# Fitting an antibody to a sugar-phosphate isomerase

A surface that mixes oily and charged side chains poses an awkward problem: covering the first kind sheds water favorably, while burying the second without a partner is costly. The site on this bacterial sugar-phosphate isomerase, of the RpiB/LacA/LacB family, had both, spread across helices and loops.

Target sequence: MTIYLGADHDGWLLKEKIKLSLQKQGYKVSDQGNLKHEADDDYPDYAKRVALMMKKNKDSRGILCCDSGQGMLMAANRFQHLRAAFAHSEASIKQARQDEDVNVLCLMTKNLNLKKAESFINTFLSSKFLAIPRYKRRVQKLNKLG

Starting antibody Fv: VH: QVQLQESGPGLVKPSETLSLTCTVSGGSIDSDLYAWGWIRQPPGKGLEWIGSILVGVYISYNPSLKSRVTISVDTSKNQFSLKMNSMTAADTAVYYCARVGYFFNRRAPPQHHVYFDYWGQGTLVTVSS VL: QSALTQPPSVSGAPGQRVAISCTGSSANIGDGNPVHWYQQLPRTAPKLLIYGSSNRASGVPDRFSGSQSGTSASLVITGLQPEDEADYFCQSYDSSLGAQVFGTGTKVTVL

Structure prediction before any mutation:
Amino acid sequence: MTIYLGADHDGWLLKEKIKLSLQKQGYKVSDQGNLKHEADDDYPDYAKRVALMMKKNKDSRGILCCDSGQGMLMAANRFQHLRAAFAHSEASIKQARQDEDVNVLCLMTKNLNLKKAESFINTFLSSKFLAIPRYKRRVQKLNKLG
Amino acid sequence: QVQLQESGPGLVKPSETLSLTCTVSGGSIDSDLYAWGWIRQPPGKGLEWIGSILVGVYISYNPSLKSRVTISVDTSKNQFSLKMNSMTAADTAVYYCARVGYFFNRRAPPQHHVYFDYWGQGTLVTVSS
Amino acid sequence: QSALTQPPSVSGAPGQRVAISCTGSSANIGDGNPVHWYQQLPRTAPKLLIYGSSNRASGVPDRFSGSQSGTSASLVITGLQPEDEADYFCQSYDSSLGAQVFGTGTKVTVL
Repeated sequence: MTIYLGADHDGWLLKEKIKLSLQKQGYKVSDQGNLKHEADDDYPDYAKRVALMMKKNKDSRGILCCDSGQGMLMAANRFQHLRAAFAHSEASIKQARQDEDVNVLCLMTKNLNLKKAESFINTFLSSKFLAIPRYKRRVQKLNKLG
Repeated sequence: QVQLQESGPGLVKPSETLSLTCTVSGGSIDSDLYAWGWIRQPPGKGLEWIGSILVGVYISYNPSLKSRVTISVDTSKNQFSLKMNSMTAADTAVYYCARVGYFFNRRAPPQHHVYFDYWGQGTLVTVSS
Repeated sequence: QSALTQPPSVSGAPGQRVAISCTGSSANIGDGNPVHWYQQLPRTAPKLLIYGSSNRASGVPDRFSGSQSGTSASLVITGLQPEDEADYFCQSYDSSLGAQVFGTGTKVTVL
């Protein structure tokens, strides 16, 4: 499973620490930016880069970092193959994975340290879709919107 | 509240190596989203940035000092350290450790636009024979 | 030859307004780099006052304000109080030096 990372300038610091942490845990990680010196830093571009990579690799997850998480969430959910959820608690992340088969996690950088971000990500990566018939049907309908 | 405390010798002989350690409490040098830095102030004079470390990501040094300065970390002790080789009388100063915050600007690398929001109390280092 | 120059001293009576300039160049403030300000009370460590040119740090009274224009920045203290007697330093990144740089410092005296 490959993990694709994206961030705007506000999420850059968290993204770099997450990248290091996931690599140390043995995950295959691909950083889609913002990298060190990108001058035009529009958050929809990073959501798009992650979305295109995930379209090519169905055995993948996305993690997007920004200030409030709202813009990144909206951008990611414009893509039919992405189901993005905002990370505000381990319980909500687990539910989003189990019920909606969420494949992109959006992290808000305010008041979030690396240890808490790792806890959210570990919950995201370890929680399984329950795949019961009504949840599968709802996910199929969700993917066809737009 | 994050607190920083410098420790190390107050007297260093010329040509010897200064070794200082900053102990951080109330926060984590590794998991908090901050860098950690060293600044010095010669008696009665202004402030000079020495360098900063974002643990596991980068170290930045003042180019005027880079050839003789090393910043390192011990995450198990929540400490970061400064070594400065070839000390001279001109290196006599109060040495501060500080937490480094980021003020992000789209036009420049993130490590350029930093500020120092918590400081240790400082330790005077005198270079004398 | 400091990259950021400040007046050596300014003074004011209690309740008055003082302004401290920080003059830079196209390599620092003139490149749009933010300016940060520090207060250093006698025999103490510096304390962050202003970051990002105009944002007050936590616990800093609103009588302190900062601004930036062109190649210069300014720290303004209104309602000057005796406890404001200190040294004040600006700080920014200088691309020609490749370093964080501090201003030459300004001593504020309360008359």

Every structure and binding outcome here was computed, and none was measured. Each mutant was built on the best design so far, called the template, and compared with it. Numbering runs sequentially along each chain.

## CDR-H2 and the target's helices

The first mutant combined heavy-chain Val57Tyr and Pro109Asp. The valine had rested against target Glu16, the proline against target His37. If tested, the pair was predicted to come out far behind the template. No reliable binding pose emerged, so there were no new contacts to inspect. Either the added bulk or the added charge could have been responsible.

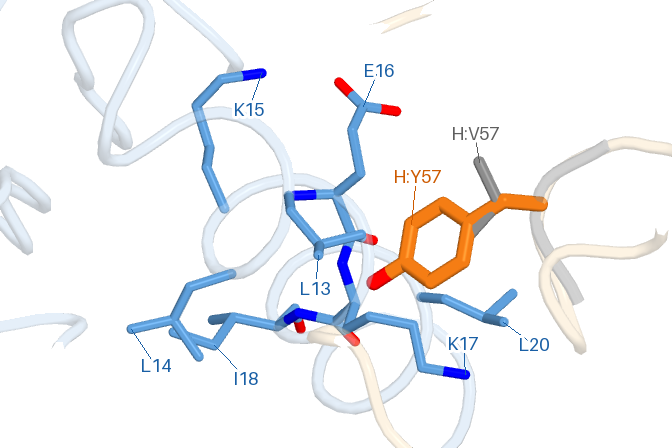
Heavy-chain Val57Tyr near target Glu16, Lys17 and Leu20, with the old side chain gray, the new one orange and target residues blue. Throughout, dashed lines are the polar contacts of just the one model drawn; the text goes by what most predictions agree on, which may be fewer bonds.

Heavy-chain Leu54Tyr and Pro109Leu replaced residues lying against target Leu13 and His37, respectively. This mutant was predicted to lose much of its affinity and could not be placed with confidence. Both replacements were larger, making crowding plausible.

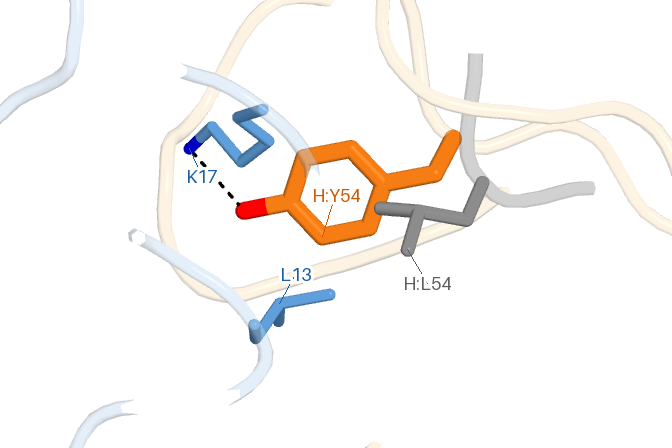
Heavy-chain Leu54Tyr beside target Leu13 and Lys17.

Heavy-chain Leu54Met revisited that Leu13 contact alongside Ser31Gln. The serine had touched target Lys115 and shared a backbone hydrogen bond with target Leu114. One would have expected far weaker binding, and no convincing complex appeared. Flexible methionine may have fitted less well than leucine, though the two substitutions could not be separated.

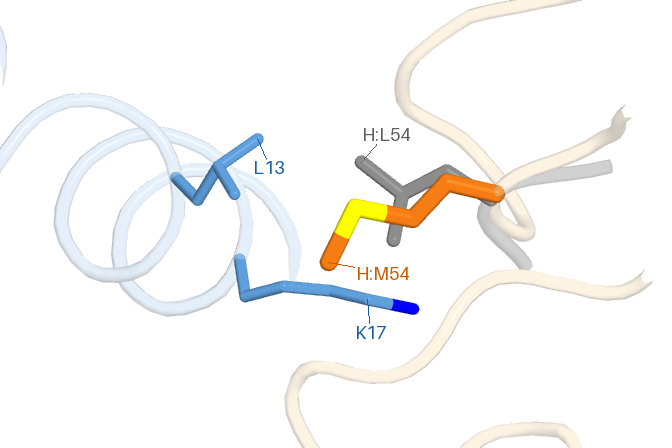
Heavy-chain Leu54Met with target Leu13 and Lys17.

## The acidic loop and the patch around target Leu13

Heavy-chain Arg106Gln came with light-chain Gly30Ser. The arginine had contacted target His9, hydrogen-bonded to the backbone of Asp41 and formed a salt bridge with Asp42; the glycine had no consistent target contact. Carrying both substitutions, the antibody was predicted to bind better, and it became the template.

Glutamine gave up the salt bridge, kept the other two interactions and gained a backbone-to-backbone hydrogen bond with target Asp40. The light-chain serine still made no lasting contact. Better seating against the acidic loop was a possible explanation, but an indirect light-chain effect could not be excluded.

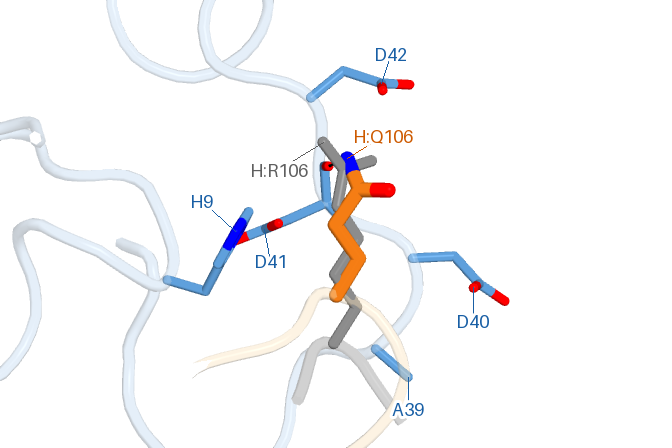
Heavy-chain Arg106Gln beside target His9, Asp40, Asp41 and Asp42.

Next came heavy-chain Tyr34Trp, Gly56Ser and Tyr58Arg. The first two positions had grazed target Leu13 and Leu20, respectively, while Tyr58 leaned on target Trp12. Introducing all three sharply lowered predicted binding and left the pose uncertain. Losing the contact between two aromatic side chains may have contributed.

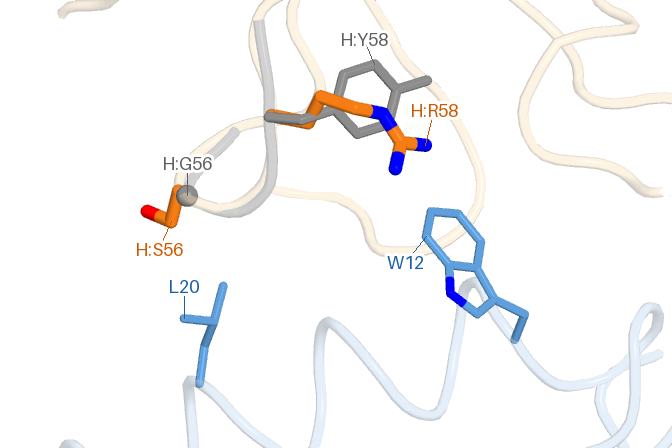
Heavy-chain Tyr58Arg and Gly56Ser with target Trp12 and Leu20.

Another mutant grouped heavy-chain Leu33Arg, Val57Pro and Tyr102Asp. The leucine had nestled against target Leu13, Leu14 and Asn113, the valine against Glu16 and the tyrosine against Leu13. In a test, it would have been expected to trail the template badly. It had no dependable pose, but placing two charges beside the target's leucines was a likely cost.

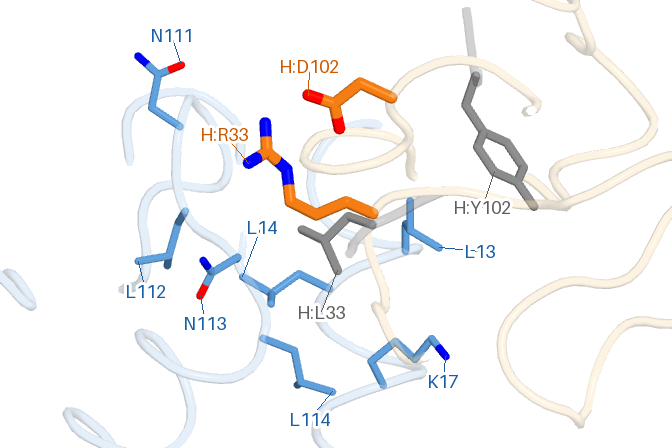
Heavy-chain Leu33Arg and Tyr102Asp near target Leu13, Leu14 and Asn113.

Heavy-chain Arg107Val, made alone, changed a residue that only brushed target Ala39 and Asp40. The mutant showed a large computed loss of affinity, with no settled pose. Such light contacts did not explain this, although arginine may have supported the antibody loop's shape or attracted the nearby aspartates at a distance.

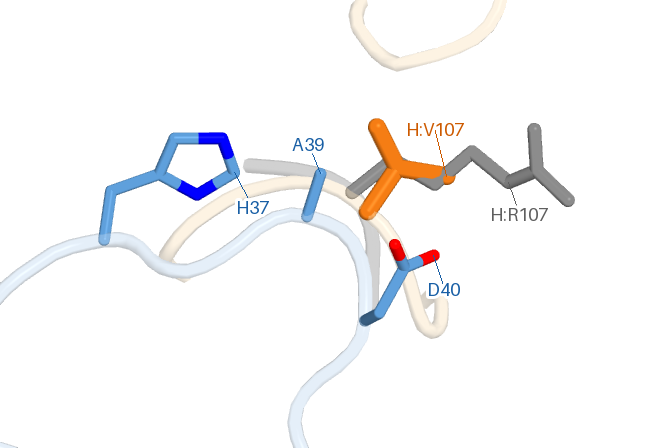
Heavy-chain Arg107Val near target His37, Ala39 and Asp40.

## CDR-H1 and its neighbors

Heavy-chain Ser31Asp, Leu33Ile and Gln111Tyr were tried together. The serine had contacted target Leu114 and Lys115, and the leucine had met Leu13, Leu14 and Asn113; the glutamine had skimmed target Trp12 and Lys36. The expectation was much weaker binding than the template's, and no trustworthy pose was found. Isoleucine branches closer to the backbone than leucine, so even that modest substitution remained a suspect.

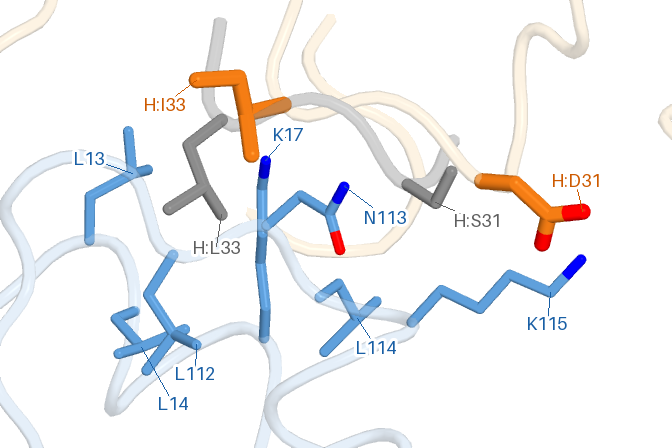
Heavy-chain Leu33Ile and Ser31Asp with target Leu13, Leu14, Leu114 and Lys115.

Heavy-chain Val57Pro was then paired with Tyr102Leu, at the contacts with target Glu16 and Leu13. Carrying these, the antibody was modelled to bind far worse, in no well-defined position. Proline may have distorted CDR-H2 in both mutants containing it, or position 102 may have needed an aromatic ring.

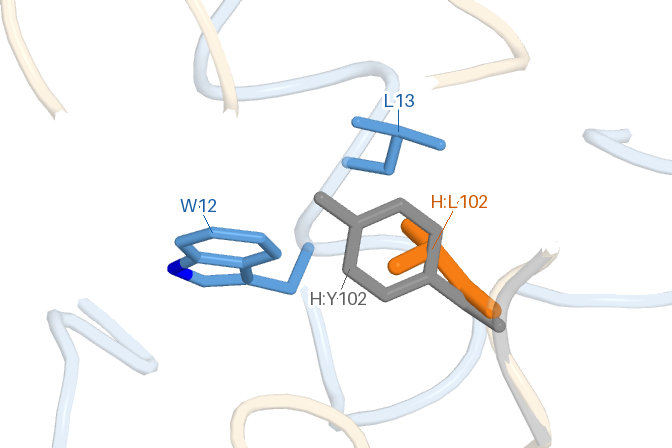
Heavy-chain Tyr102Leu beside target Trp12 and Leu13.

Heavy-chain Ser31Arg changed only the serine that touched target Leu114 and Lys115 and hydrogen-bonded to the Leu114 backbone. Introducing it greatly raised predicted binding, and this mutant became the template.

The arginine lay against Leu114 and formed a salt bridge with target Glu118. Its long aliphatic stem and charged tip apparently suited a leucine neighboring an acid. That seemed to outweigh losing the backbone hydrogen bond, the Lys115 contact and a salt bridge between heavy-chain Asp30 and target Lys17.

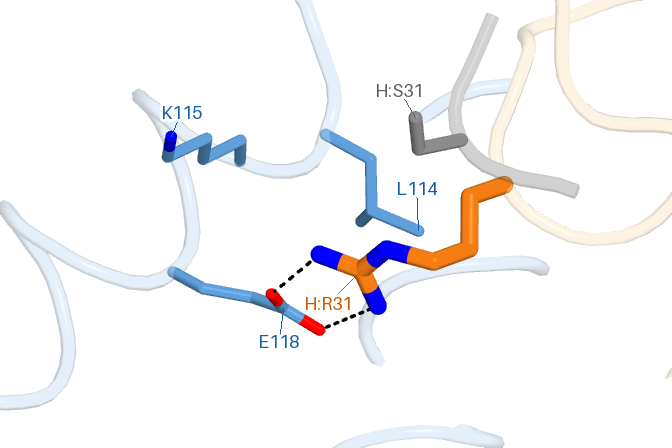
Heavy-chain Ser31Arg with target Leu114, Lys115 and Glu118.

## Along the target from His9 to Lys17

Heavy-chain Asp30Gln and Phe104Ile followed. The aspartate had retained a backbone hydrogen bond to target Lys17, and the phenylalanine had covered target His9 and Leu13. If tested, this mutant was expected to fall well short of the template. Without a credible pose, the lost negative charge could not be distinguished from isoleucine's shape as a cause.

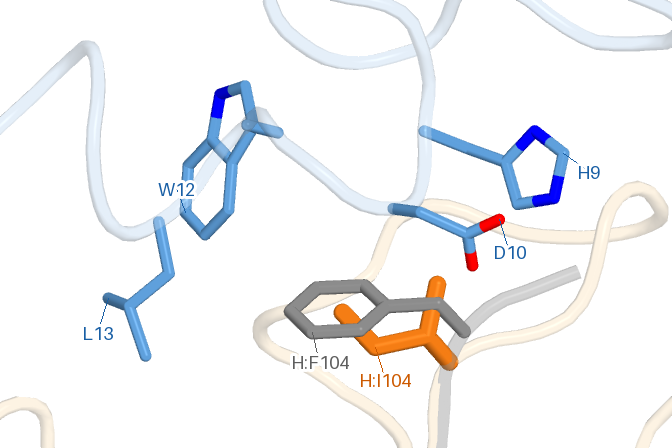
Heavy-chain Phe104Ile near target His9, Asp10, Trp12 and Leu13.

Heavy-chain Asp32Pro altered a glancing contact with target Lys17, while Tyr58Arg again replaced the ring against target Trp12. The mutant was predicted to lose affinity heavily, and its placement was unresolved. Both mutants containing Tyr58Arg thus fared poorly, though here proline could also have strained CDR-H1.

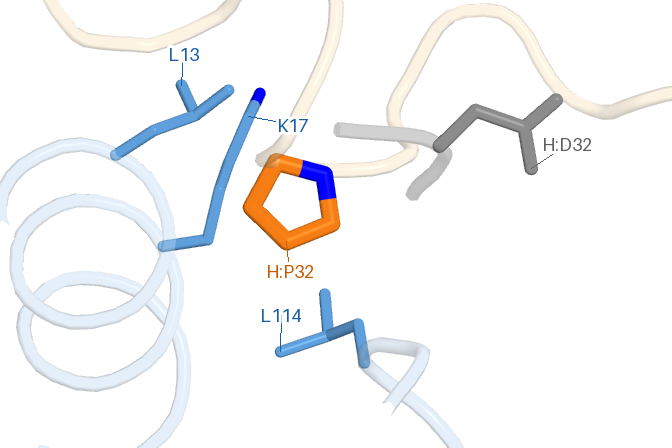
Heavy-chain Asp32Pro near target Leu13, Lys17 and Leu114.

Heavy-chain Tyr34Ile and Asn105Tyr changed residues that scarcely reached target Leu13 and His9, respectively. One would have expected this mutant to bind far more weakly. No clear pose emerged, and the sparse original contacts offered no explanation.

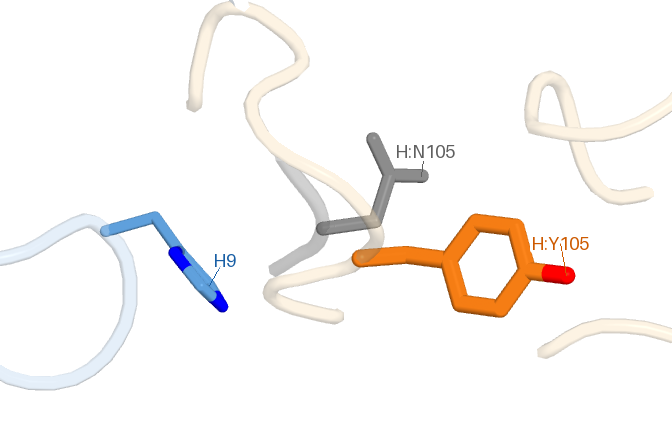
Heavy-chain Asn105Tyr beside target His9.

Heavy-chain Tyr102Phe and Phe104Leu were combined with the reversion Gln106Arg. The tyrosine had touched target Trp12 and Leu13, and the phenylalanine His9 and Leu13. The glutamine had contacted target His9 and the backbones of Asp40 and Asp41. Carrying all three substitutions, the antibody was predicted to bind better than the template and replaced it.

Heavy-chain Phe102 kept the Leu13 contact, while Leu104 only brushed the target. Arg106 traded glutamine's hydrogen bonds for the Asp42 salt bridge and rested against target His9 and Asp41. Restored charge pairing might have helped, but an earlier improvement had removed that same arginine, so no single substitution could be credited.

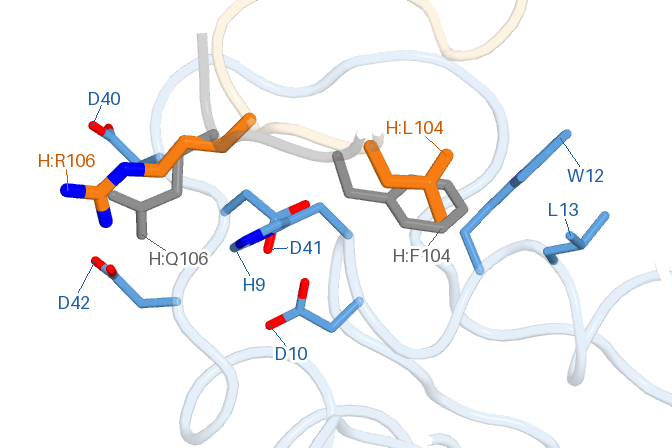
Heavy-chain Gln106Arg and Phe104Leu with target His9, Leu13, Asp41 and Asp42.

## The whole interface

That mutant was the best overall, predicted to bind far better than the starting antibody. It carried heavy-chain Ser31Arg, Tyr102Phe and Phe104Leu, plus light-chain Gly30Ser.

Final design: VH: QVQLQESGPGLVKPSETLSLTCTVSGGSIDRDLYAWGWIRQPPGKGLEWIGSILVGVYISYNPSLKSRVTISVDTSKNQFSLKMNSMTAADTAVYYCARVGFFLNRRAPPQHHVYFDYWGQGTLVTVSS VL: QSALTQPPSVSGAPGQRVAISCTGSSANISDGNPVHWYQQLPRTAPKLLIYGSSNRASGVPDRFSGSQSGTSASLVITGLQPEDEADYFCQSYDSSLGAQVFGTGTKVTVL

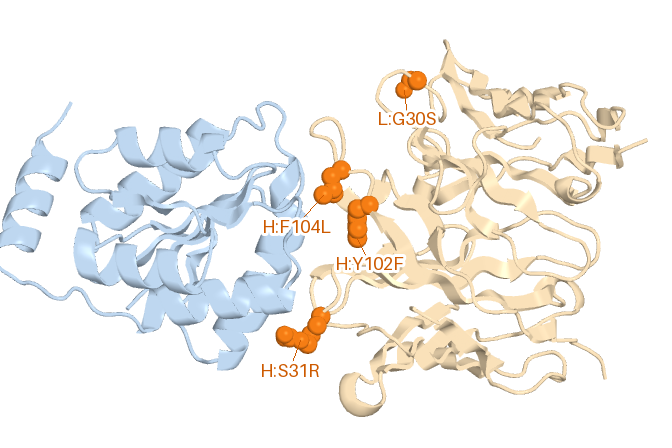
The final complex, with the target pale blue, the antibody pale orange and side chains that differ from the start as orange spheres.

The predictions favored a hydrophobic center flanked by positive charges, all supplied by the heavy chain. Leu33, Leu54 and an aromatic residue at 102 covered target Leu13, while Val57, Tyr58 and Pro110 surrounded target Trp12. Heavy-chain Pro109 met target His37, and Asp30 and Val55 made backbone hydrogen bonds to target Lys17.

At the edges, the clearest preference was for arginine at heavy-chain 31, reaching target Glu118. Near the acidic loop, improved designs held either arginine or glutamine at heavy-chain 106, and arginine was strongly favored over valine at 107. Position 104 accommodated phenylalanine or leucine.

The predictions disfavored mutants that put charges into the hydrophobic center, prolines at heavy-chain 32 or 57, or tyrosines at 54 or 57, although those substitutions always came with others. They also gave no reason to treat a residue as freely replaceable just because it hardly touched the target.